Designing a minibinder against a RelE/StbE family toxin

This site on a bacterial toxin of the RelE/StbE toxin-antitoxin family poses a problem of mixed chemistry. A strand offers backbone hydrogen bonds, while the helices beside it set hydrophobic side chains among arginines and glutamates. A binder has to cover nonpolar surface and accommodate the neighboring charges at the same time. Every structure and binding effect described here is computed, not measured.

The target sequence is: MPQIVFTATALRDLERLREFLRSKNPPAAQRAASAIINTIRKLESYPDIGRPIDDNDFSFRELLIDFGDTGYLAMYQYDGGERLTVLCIRHQKEAGY

The starting minibinder, of 81 residues, is: SKASFKNLSKSQKQIILNFKDAKSVSNAVVILAELLENNILLEDDDGHVPTKKEMKEIYDFLVEAKKALESGGSFDEDLFN

Computed backbone of the complex, before any changes:
């Protein structure tokens, strides 16, 4: 099972996404952050469930994260090794990496 | 303690220095608690990854920083120097 690691960018993205909701609905911000983290944790057991996003390098994958009527996308890299790196996190309305 | 930042590794210090104000420290405490609970670690700017124990030390430092700020303190160079 790979070790899941966040880049500095992924951490800043999670802070940004949580803070956006916190100003409007603090309980929803907590639930959204938890949903993102819990769904990403599944990559520990199922590192290949994200869809490939690069025709030349299949180690880059995108994980869909459901949350109510909306969603998030986590881009990650996994090459079968001991580390899985979460590169960034976006809301689906801002998708288009 | 006031000496705890100076005793941290280069990787731990780099990660801590990403949190530059009271709001980001407060957010970091919440997020790091959940990351640790879910066995998710952080990468520093050079691609090095602190151990889970070292992540707990980052978390503990940020908890103390948050307490100092809530007591009416400000971020000052003594916390991070």
């Amino acid at each position: 099972m790979p070790q899941i690691v966040f880049t500095a960018t992924a951490l800043r993205d999670l802070e940004r996404l949580r803070e956006f909701l916190r100003s409007k609905n603090p309980p929803a911000a907590q639930r959204a952050a938890s949903a993102i983290i819990n769904t990403i944790r599944k990559l520990e057991s199922y590192p290949d469930i994200g869809r490939p996003i690069d025709d030349n390098d299949f180690s880059f994958r995108e994980l869909l994260i459901d949350f109510g009527d909306t969603g998030y996308l986590a881009m990650y890299q996994y090459d079968g090794g001991e580390r899985l790196t979460v590169l960034c996190i976006r809301h689906q309305k801002e998708a288009g990496y | 303690s006031k000496a705890s930042f100076k005793n941290l590794s280069k990787s731990q210090k780099q990660i801590i220095l990403n949190f530059k104000d009271a709001k980001s420290v407060s957010n970091a405490v919440v997020i790091l608690a959940e990351l640790l609970e879910n066995n998710i670690l952080l990468e520093d700017d050079d691609g090095h990854v602190p151990t889970k124990k070292e992540m707990k030390e980052i978390y503990d430092f940020l908890v103390e920083a948050k307490k100092a700020l809530e007591s009416g303190g400000s971020f000052d160079e003594d916390l991070f120097n």

The binder's second helix lies against the target's helices, and its Leu41 and Glu43 pair, backbone to backbone, with target Ile4 and Phe6. All replacements are in the binder, and each mutant is built on the best design so far.

With p.Val30Lys and p.Leu41Ile, predicted affinity decreases relative to the starting design. Binder Val30 rests against target Arg18, whereas Lys30 puts a positive charge beside that arginine. Binder Ile41 keeps the strand pairing and adds contact with target Val5. Charge repulsion is the likelier cause, although the replacements are not tested separately. Neither is kept.

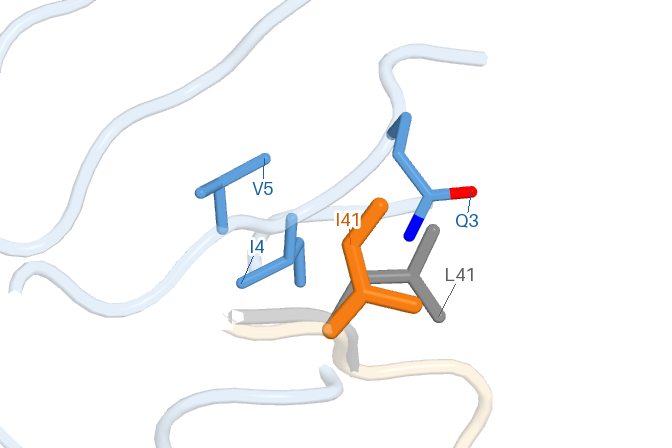
The p.Leu41Ile replacement near target Gln3, Ile4 and Val5, with the old side chain gray, the new one orange and target residues blue. Only one of the repeated predictions is pictured each time, with dashes for its possible hydrogen bonds; a bond that most other predictions lack is treated as absent in the text.

Introducing p.Glu37Leu and p.Glu43Met is predicted to leave binding intact. Binder position 37 only grazes target Arg41 with either side chain. Binder Met43 gives up the salt bridge to target Arg83, but gains packing against target Val5 and a backbone hydrogen bond to target Ala8, which may compensate. The starting design stays.

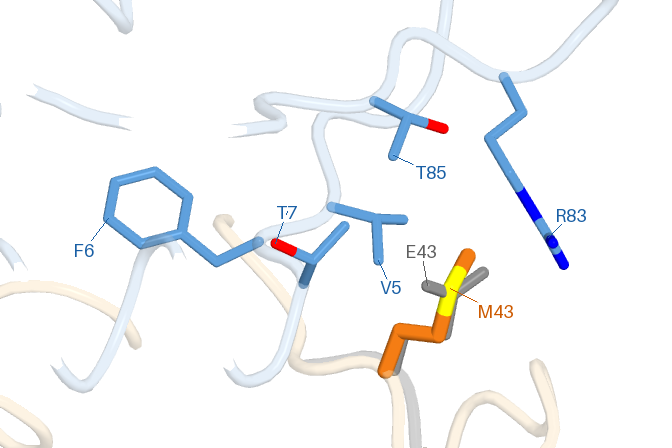
The p.Glu43Met replacement beside target Val5, Phe6, Thr7 and Arg83.

In the model, the mutant carrying p.Ser24Asn and p.Asn27Ile seems to bind about as strongly as the starting design. Binder position 24 loses a faint contact with target Glu15, and binder Ile27 cannot make the asparagine's hydrogen bonds to target Arg18 and Glu19. Such bonds may bring little net benefit when water can substitute for them. Neither replacement is carried forward.

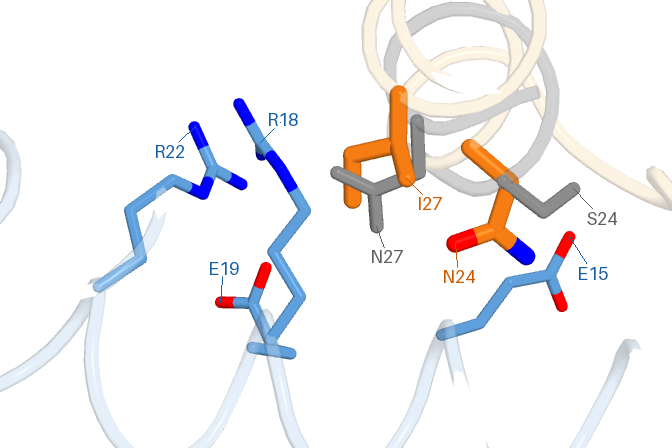
The p.Asn27Ile and p.Ser24Asn replacements near target Glu15, Arg18, Glu19 and Arg22.

Next comes the mutant with p.Asn39Asp, p.Ile40Ser and p.Glu43Tyr, and its predicted binding is far weaker than that of the starting design. Beforehand, binder Asn39 hydrogen-bonds to target Gln3 and Glu44, binder Ile40 covers target Ile4 and Phe6, and binder Glu43 pairs with target Arg83. The mutant cannot be placed reliably, so its contacts are unknown. A small polar serine plausibly forfeits the hydrophobic packing, but any of the three could contribute. All are discarded.

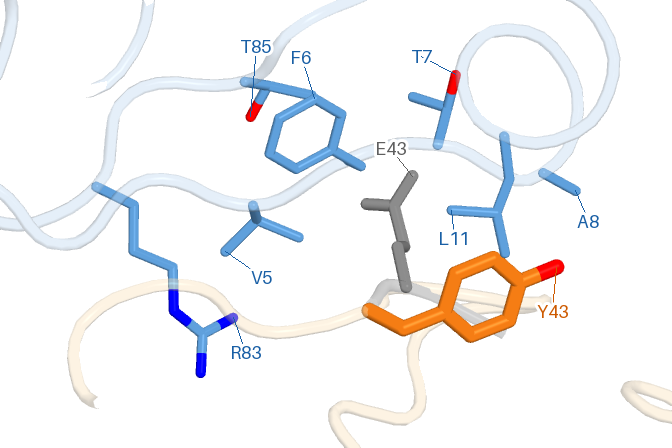
The p.Glu43Tyr replacement with target Val5, Phe6, Thr7, Ala8 and Arg83.

Following p.Ala28Leu and p.Glu43Lys, computed affinity is maintained. The larger binder Leu28 settles against target Glu15. Binder Lys43 loses the salt bridge to target Arg83, yet touches target Val5 and keeps its backbone bond to target Phe6. Tolerance of a charge reversal suggests that the backbone matters more here than the charge. The starting design remains the reference.

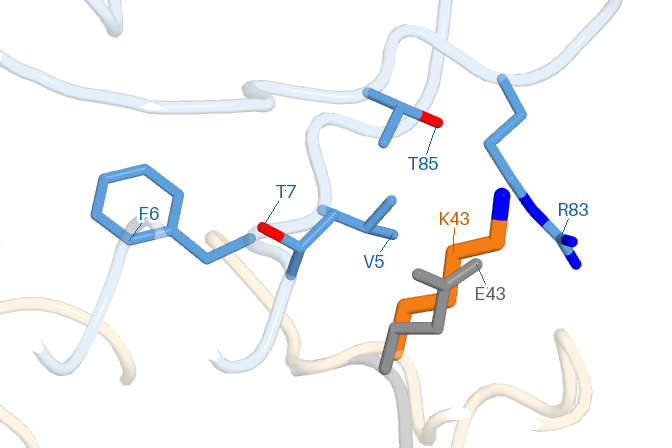
The p.Glu43Lys replacement beside target Val5, Phe6, Thr7 and Arg83.

Introducing p.Leu41Phe and p.Leu42Arg is expected to lower binding sharply. Binder Leu41 takes part in the strand pairing, and binder Leu42 lies against target Leu11. No dependable arrangement of the mutant complex emerges. Arginine may be a poor partner for that nonpolar surface, or phenylalanine may crowd the strand. The pair is dropped.

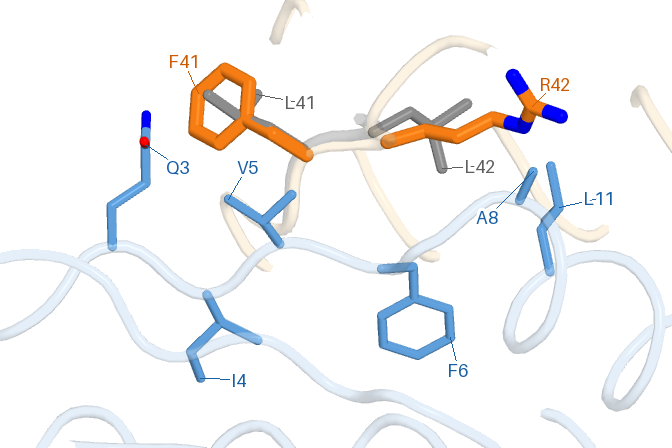
The p.Leu41Phe and p.Leu42Arg replacements with target Gln3, Ile4, Val5, Phe6 and Leu11.

The mutant with p.Ile31Lys and p.Leu35Ile appears, by prediction, to bind less strongly than the starting design. Binder Ile31 nestles against target Leu14, Glu15 and Arg18, while Lys31 meets target Leu11 and Glu15. Binder Ile35 loses the leucine's hold on target Phe6 and Ile37, perhaps because isoleucine branches closer to the backbone. Poorer hydrophobic packing at either position could explain the decline, and neither replacement is kept.

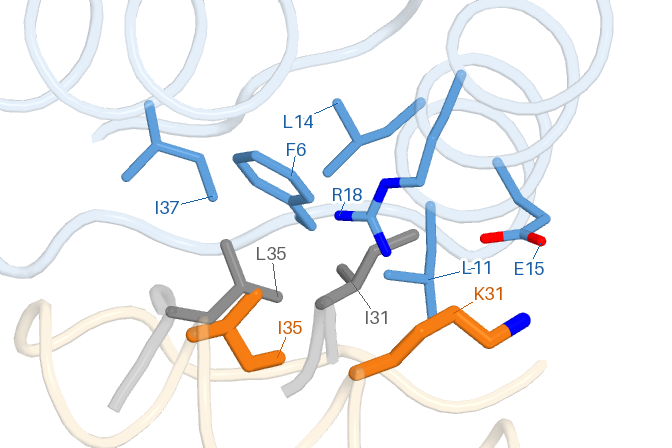
The p.Ile31Lys and p.Leu35Ile replacements among target Phe6, Leu11, Leu14, Glu15, Arg18 and Ile37.

For the mutant with p.Ser24Thr and p.Ile31Phe, modelled binding is on par with that of the starting design. Binder Thr24 makes no lasting contact, and binder Phe31 reaches target Leu14, Glu15 and Arg18 just as isoleucine does. There seems to be room for a larger hydrophobic side chain, though with no evident reward. The design stays as it is.

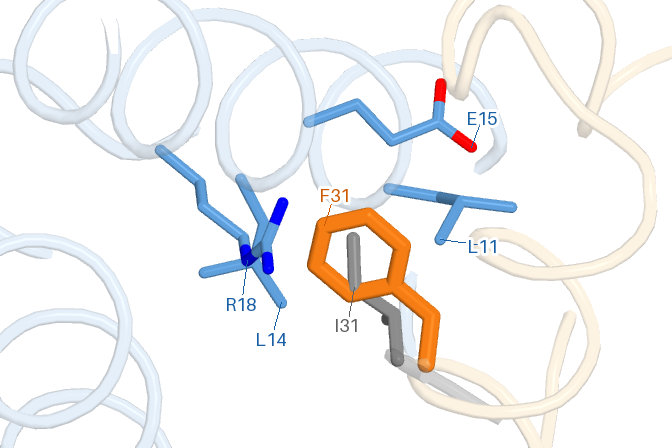
The p.Ile31Phe replacement among target Leu11, Leu14, Glu15 and Arg18.

With p.Ser24Ala, p.Lys52Arg and p.Met55Ile, predicted affinity increases over the starting design. Binder position 24 still only brushes target Glu15, and positions 52 and 55, in the binder's third helix, have no persistent target contact. Elsewhere, binder Asn18 engages target Arg12 and binder Asn27 gains a hydrogen bond to target Glu15, while hydrogen bonds from binder Asn39 to target Glu44 and binder Gly47 to target Arg83 disappear. The replaced residues' own contacts do not explain the gain, which may be indirect. This mutant becomes the best design so far.

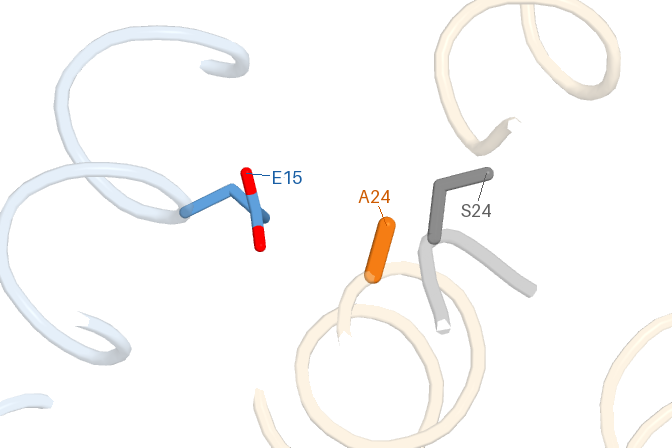
The p.Ser24Ala replacement near target Glu15.

Introducing p.Ile31Asp and p.Glu37Tyr is predicted to lower binding greatly, and the mutant has no trustworthy placement on the target. Binder position 37 is peripheral and has already accepted leucine, so suspicion falls on position 31. Aspartate there would remove hydrophobic packing and bring a negative charge near target Leu14 and Glu15. Both replacements are discarded.

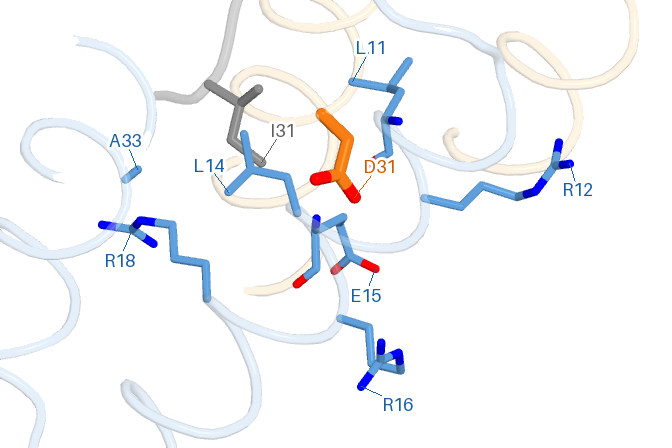
The p.Ile31Asp replacement, laid onto the earlier design's pose, with target Leu11, Leu14, Glu15 and Arg18.

The mutant with p.Ala24Ser and p.Glu37Lys seems, as computed, to bind about as strongly as the best design so far. Binder positions 24 and 37 still only skim target Glu15 and Arg41, respectively. Restoring serine at no apparent cost hints that alanine alone does not account for the earlier gain. Neither replacement is adopted.

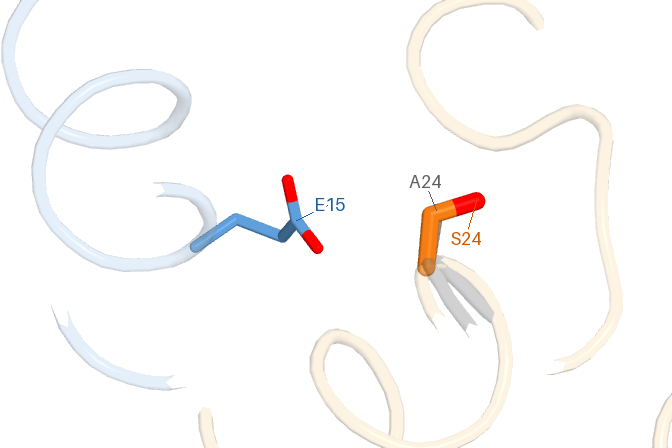
The p.Ala24Ser replacement near target Glu15.

The next mutant combines p.Leu35Met and p.Pro50Leu, and its predicted binding is stronger than that of the best design so far. Binder Met35 keeps contact with target Phe6 but lets go of target Ile37, while binder loop position 50 has no stable contact before or after. Binder Ile31 and Leu32 now both reach target Leu11, and binder Glu34 trades a hydrogen bond to target Ser34 for packing against target Ala33. Flexible methionine may let the helix settle more snugly, or removing proline may relax the loop. Both replacements are carried forward.

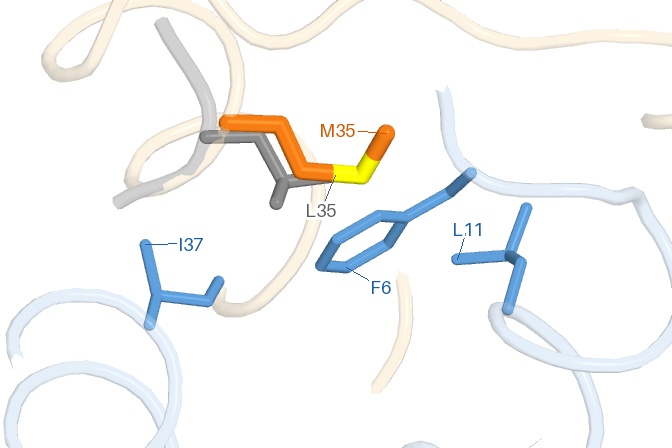
The p.Leu35Met replacement among target Phe6, Leu11 and Ile37.

Following p.Leu32Phe, p.Glu34Phe and p.Glu43Leu, computed affinity decreases against this new reference. Binder Phe32 still touches target Leu11, but binder Ile31 no longer does. Binder Phe34 spreads beyond target Ala33 and Ser34 to Gln30 and Ile37, and binder Leu43 keeps its backbone bonds without the salt bridge to target Arg83. The added bulk may disturb the fit of the helix, so a wider footprint need not help. None is kept.

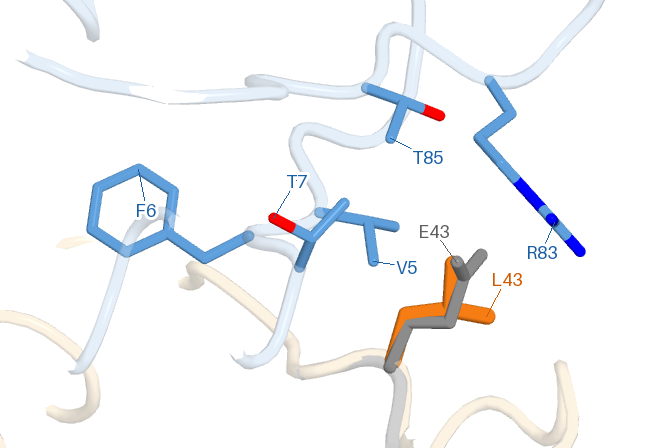
The p.Glu43Leu replacement beside target Val5, Phe6, Thr7 and Arg83.

Introducing p.Lys2Pro, p.Ser9Thr and p.Asn18Ser is expected to leave binding intact. Binder positions 2 and 9 form no regular contact with the target. Ser18, in the binder's first helix, hydrogen-bonds to and rests against target Arg12 as asparagine does, so one small polar group appears to stand in for another. The best design so far is unchanged.

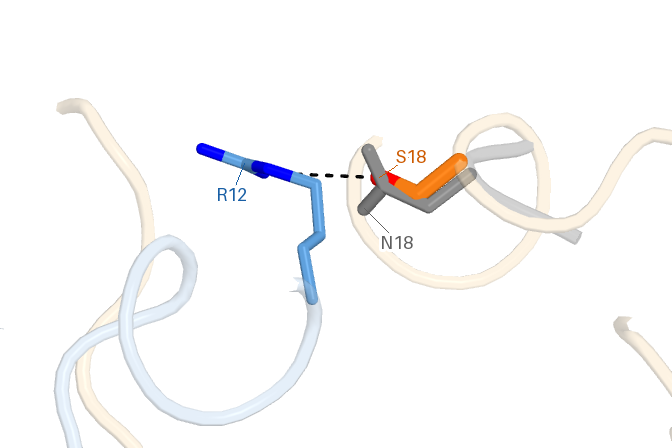
The p.Asn18Ser replacement beside target Arg12.

In the model, the mutant with p.Lys13Arg and p.Asn18Ser seems to bind about as strongly as the best design so far. Binder position 13 stays positive and off the interface, and binder Ser18 again holds target Arg12. A new contact between binder Ile15 and target Ala8 brings no clear benefit, and the pair is not retained.

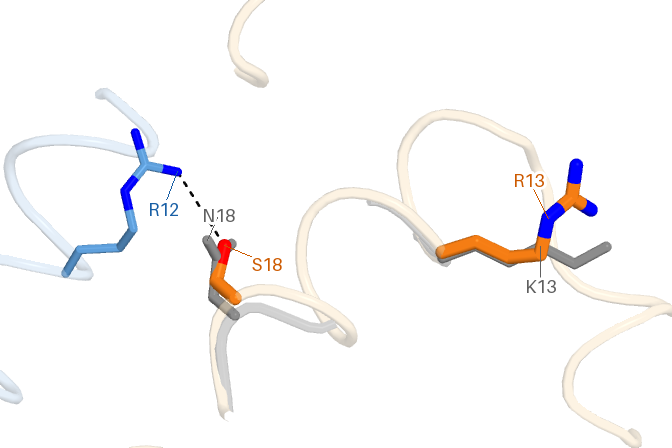
The p.Asn18Ser and p.Lys13Arg replacements with target Arg12.

When p.Asn18Ser is paired with p.Asp21Thr, predicted binding is on par with that of the best design so far. The contact with target Arg12 persists, and binder loop position 21 has no steady partner on the target in either form, which probably makes its charge dispensable. These replacements are also left behind.

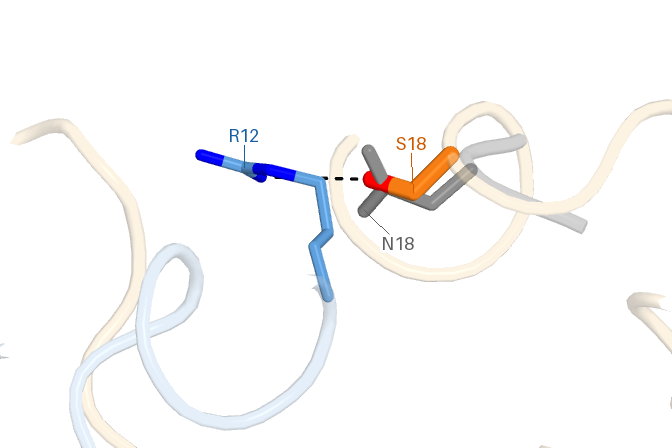
The p.Asn18Ser replacement next to target Arg12.

With p.Asn39Asp, p.Glu57Gln and p.Asp76Glu, modelled affinity is maintained. Binder Asp39 preserves the backbone hydrogen bond to target Gln3, and binder positions 57 and 76 lie outside the interface. The earlier steep loss involving Asp39 therefore more likely reflects binder Ser40 or Tyr43, although the surrounding design now differs. Nothing is carried forward.

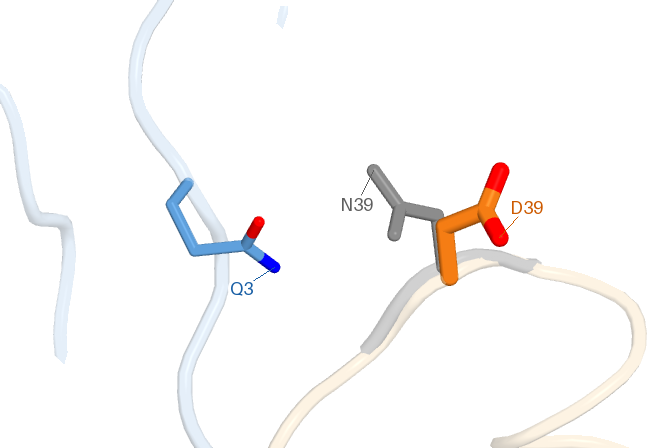
The p.Asn39Asp replacement beside target Gln3.

Introducing p.Asn18Ser and p.Lys20Pro is predicted to leave binding intact. Binder Ser18 once more engages target Arg12. Neither lysine nor proline at binder position 20 holds on to the target, and the loop seems to accept the stiffer residue. The pair is not adopted.

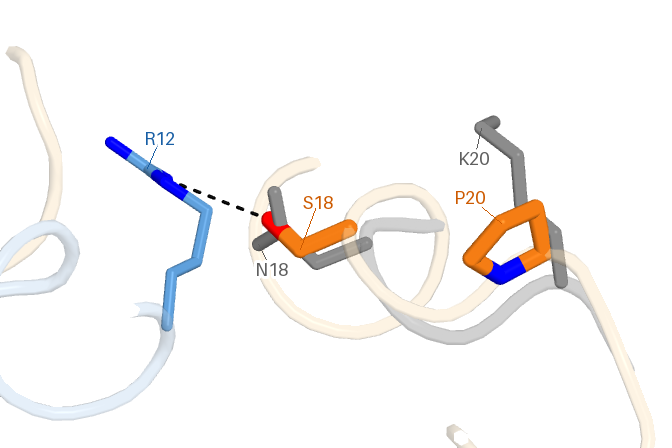
The p.Asn18Ser and p.Lys20Pro replacements with target Arg12.

The best design overall carries p.Ser24Ala, p.Leu35Met, p.Pro50Leu, p.Lys52Arg and p.Met55Ile. It is predicted to bind more strongly than the starting design, with a confidently modelled interface. Its sequence is: SKASFKNLSKSQKQIILNFKDAKAVSNAVVILAEMLENNILLEDDDGHVLTRKEIKEIYDFLVEAKKALESGGSFDEDLFN

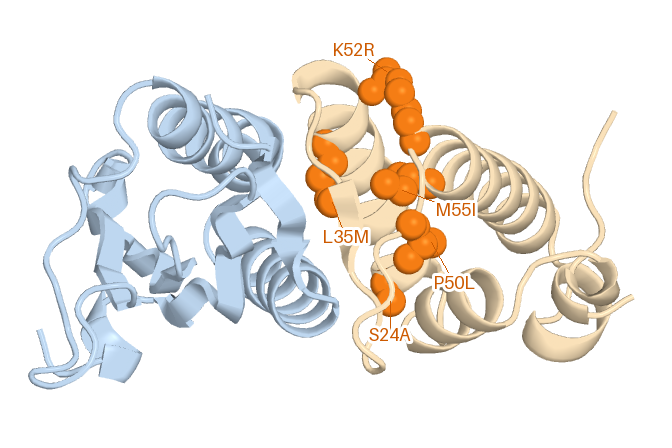
The whole final complex, with the target pale blue, the binder pale orange and side chains that differ from the start as orange spheres.

The predictions favor a binder that combines strand pairing with closely fitted hydrophobic packing. Binder positions 41 and 43 supply backbone hydrogen bonds to target Ile4, Phe6 and Ala8, and position 43 accepts glutamate, methionine or lysine. Nonpolar side chains at binder positions 31, 32, 35, 40 and 42 cover target Ile4, Phe6, Leu11 and Leu14. Isoleucine or phenylalanine suits 31, methionine or leucine suits 35, and the best design retains Leu32, Ile40 and Leu42. At the rim, asparagine or serine at binder position 18 meets target Arg12, while binder positions 24, 27 and 37 allow some variety.

Because the replacements come in groups, the cautions are inferences. The predictions argue against charge at binder positions 31 and 42, a small polar residue at 40, a positive charge at 30 beside target Arg18, and aromatic bulk at binder positions 32 and 34 together.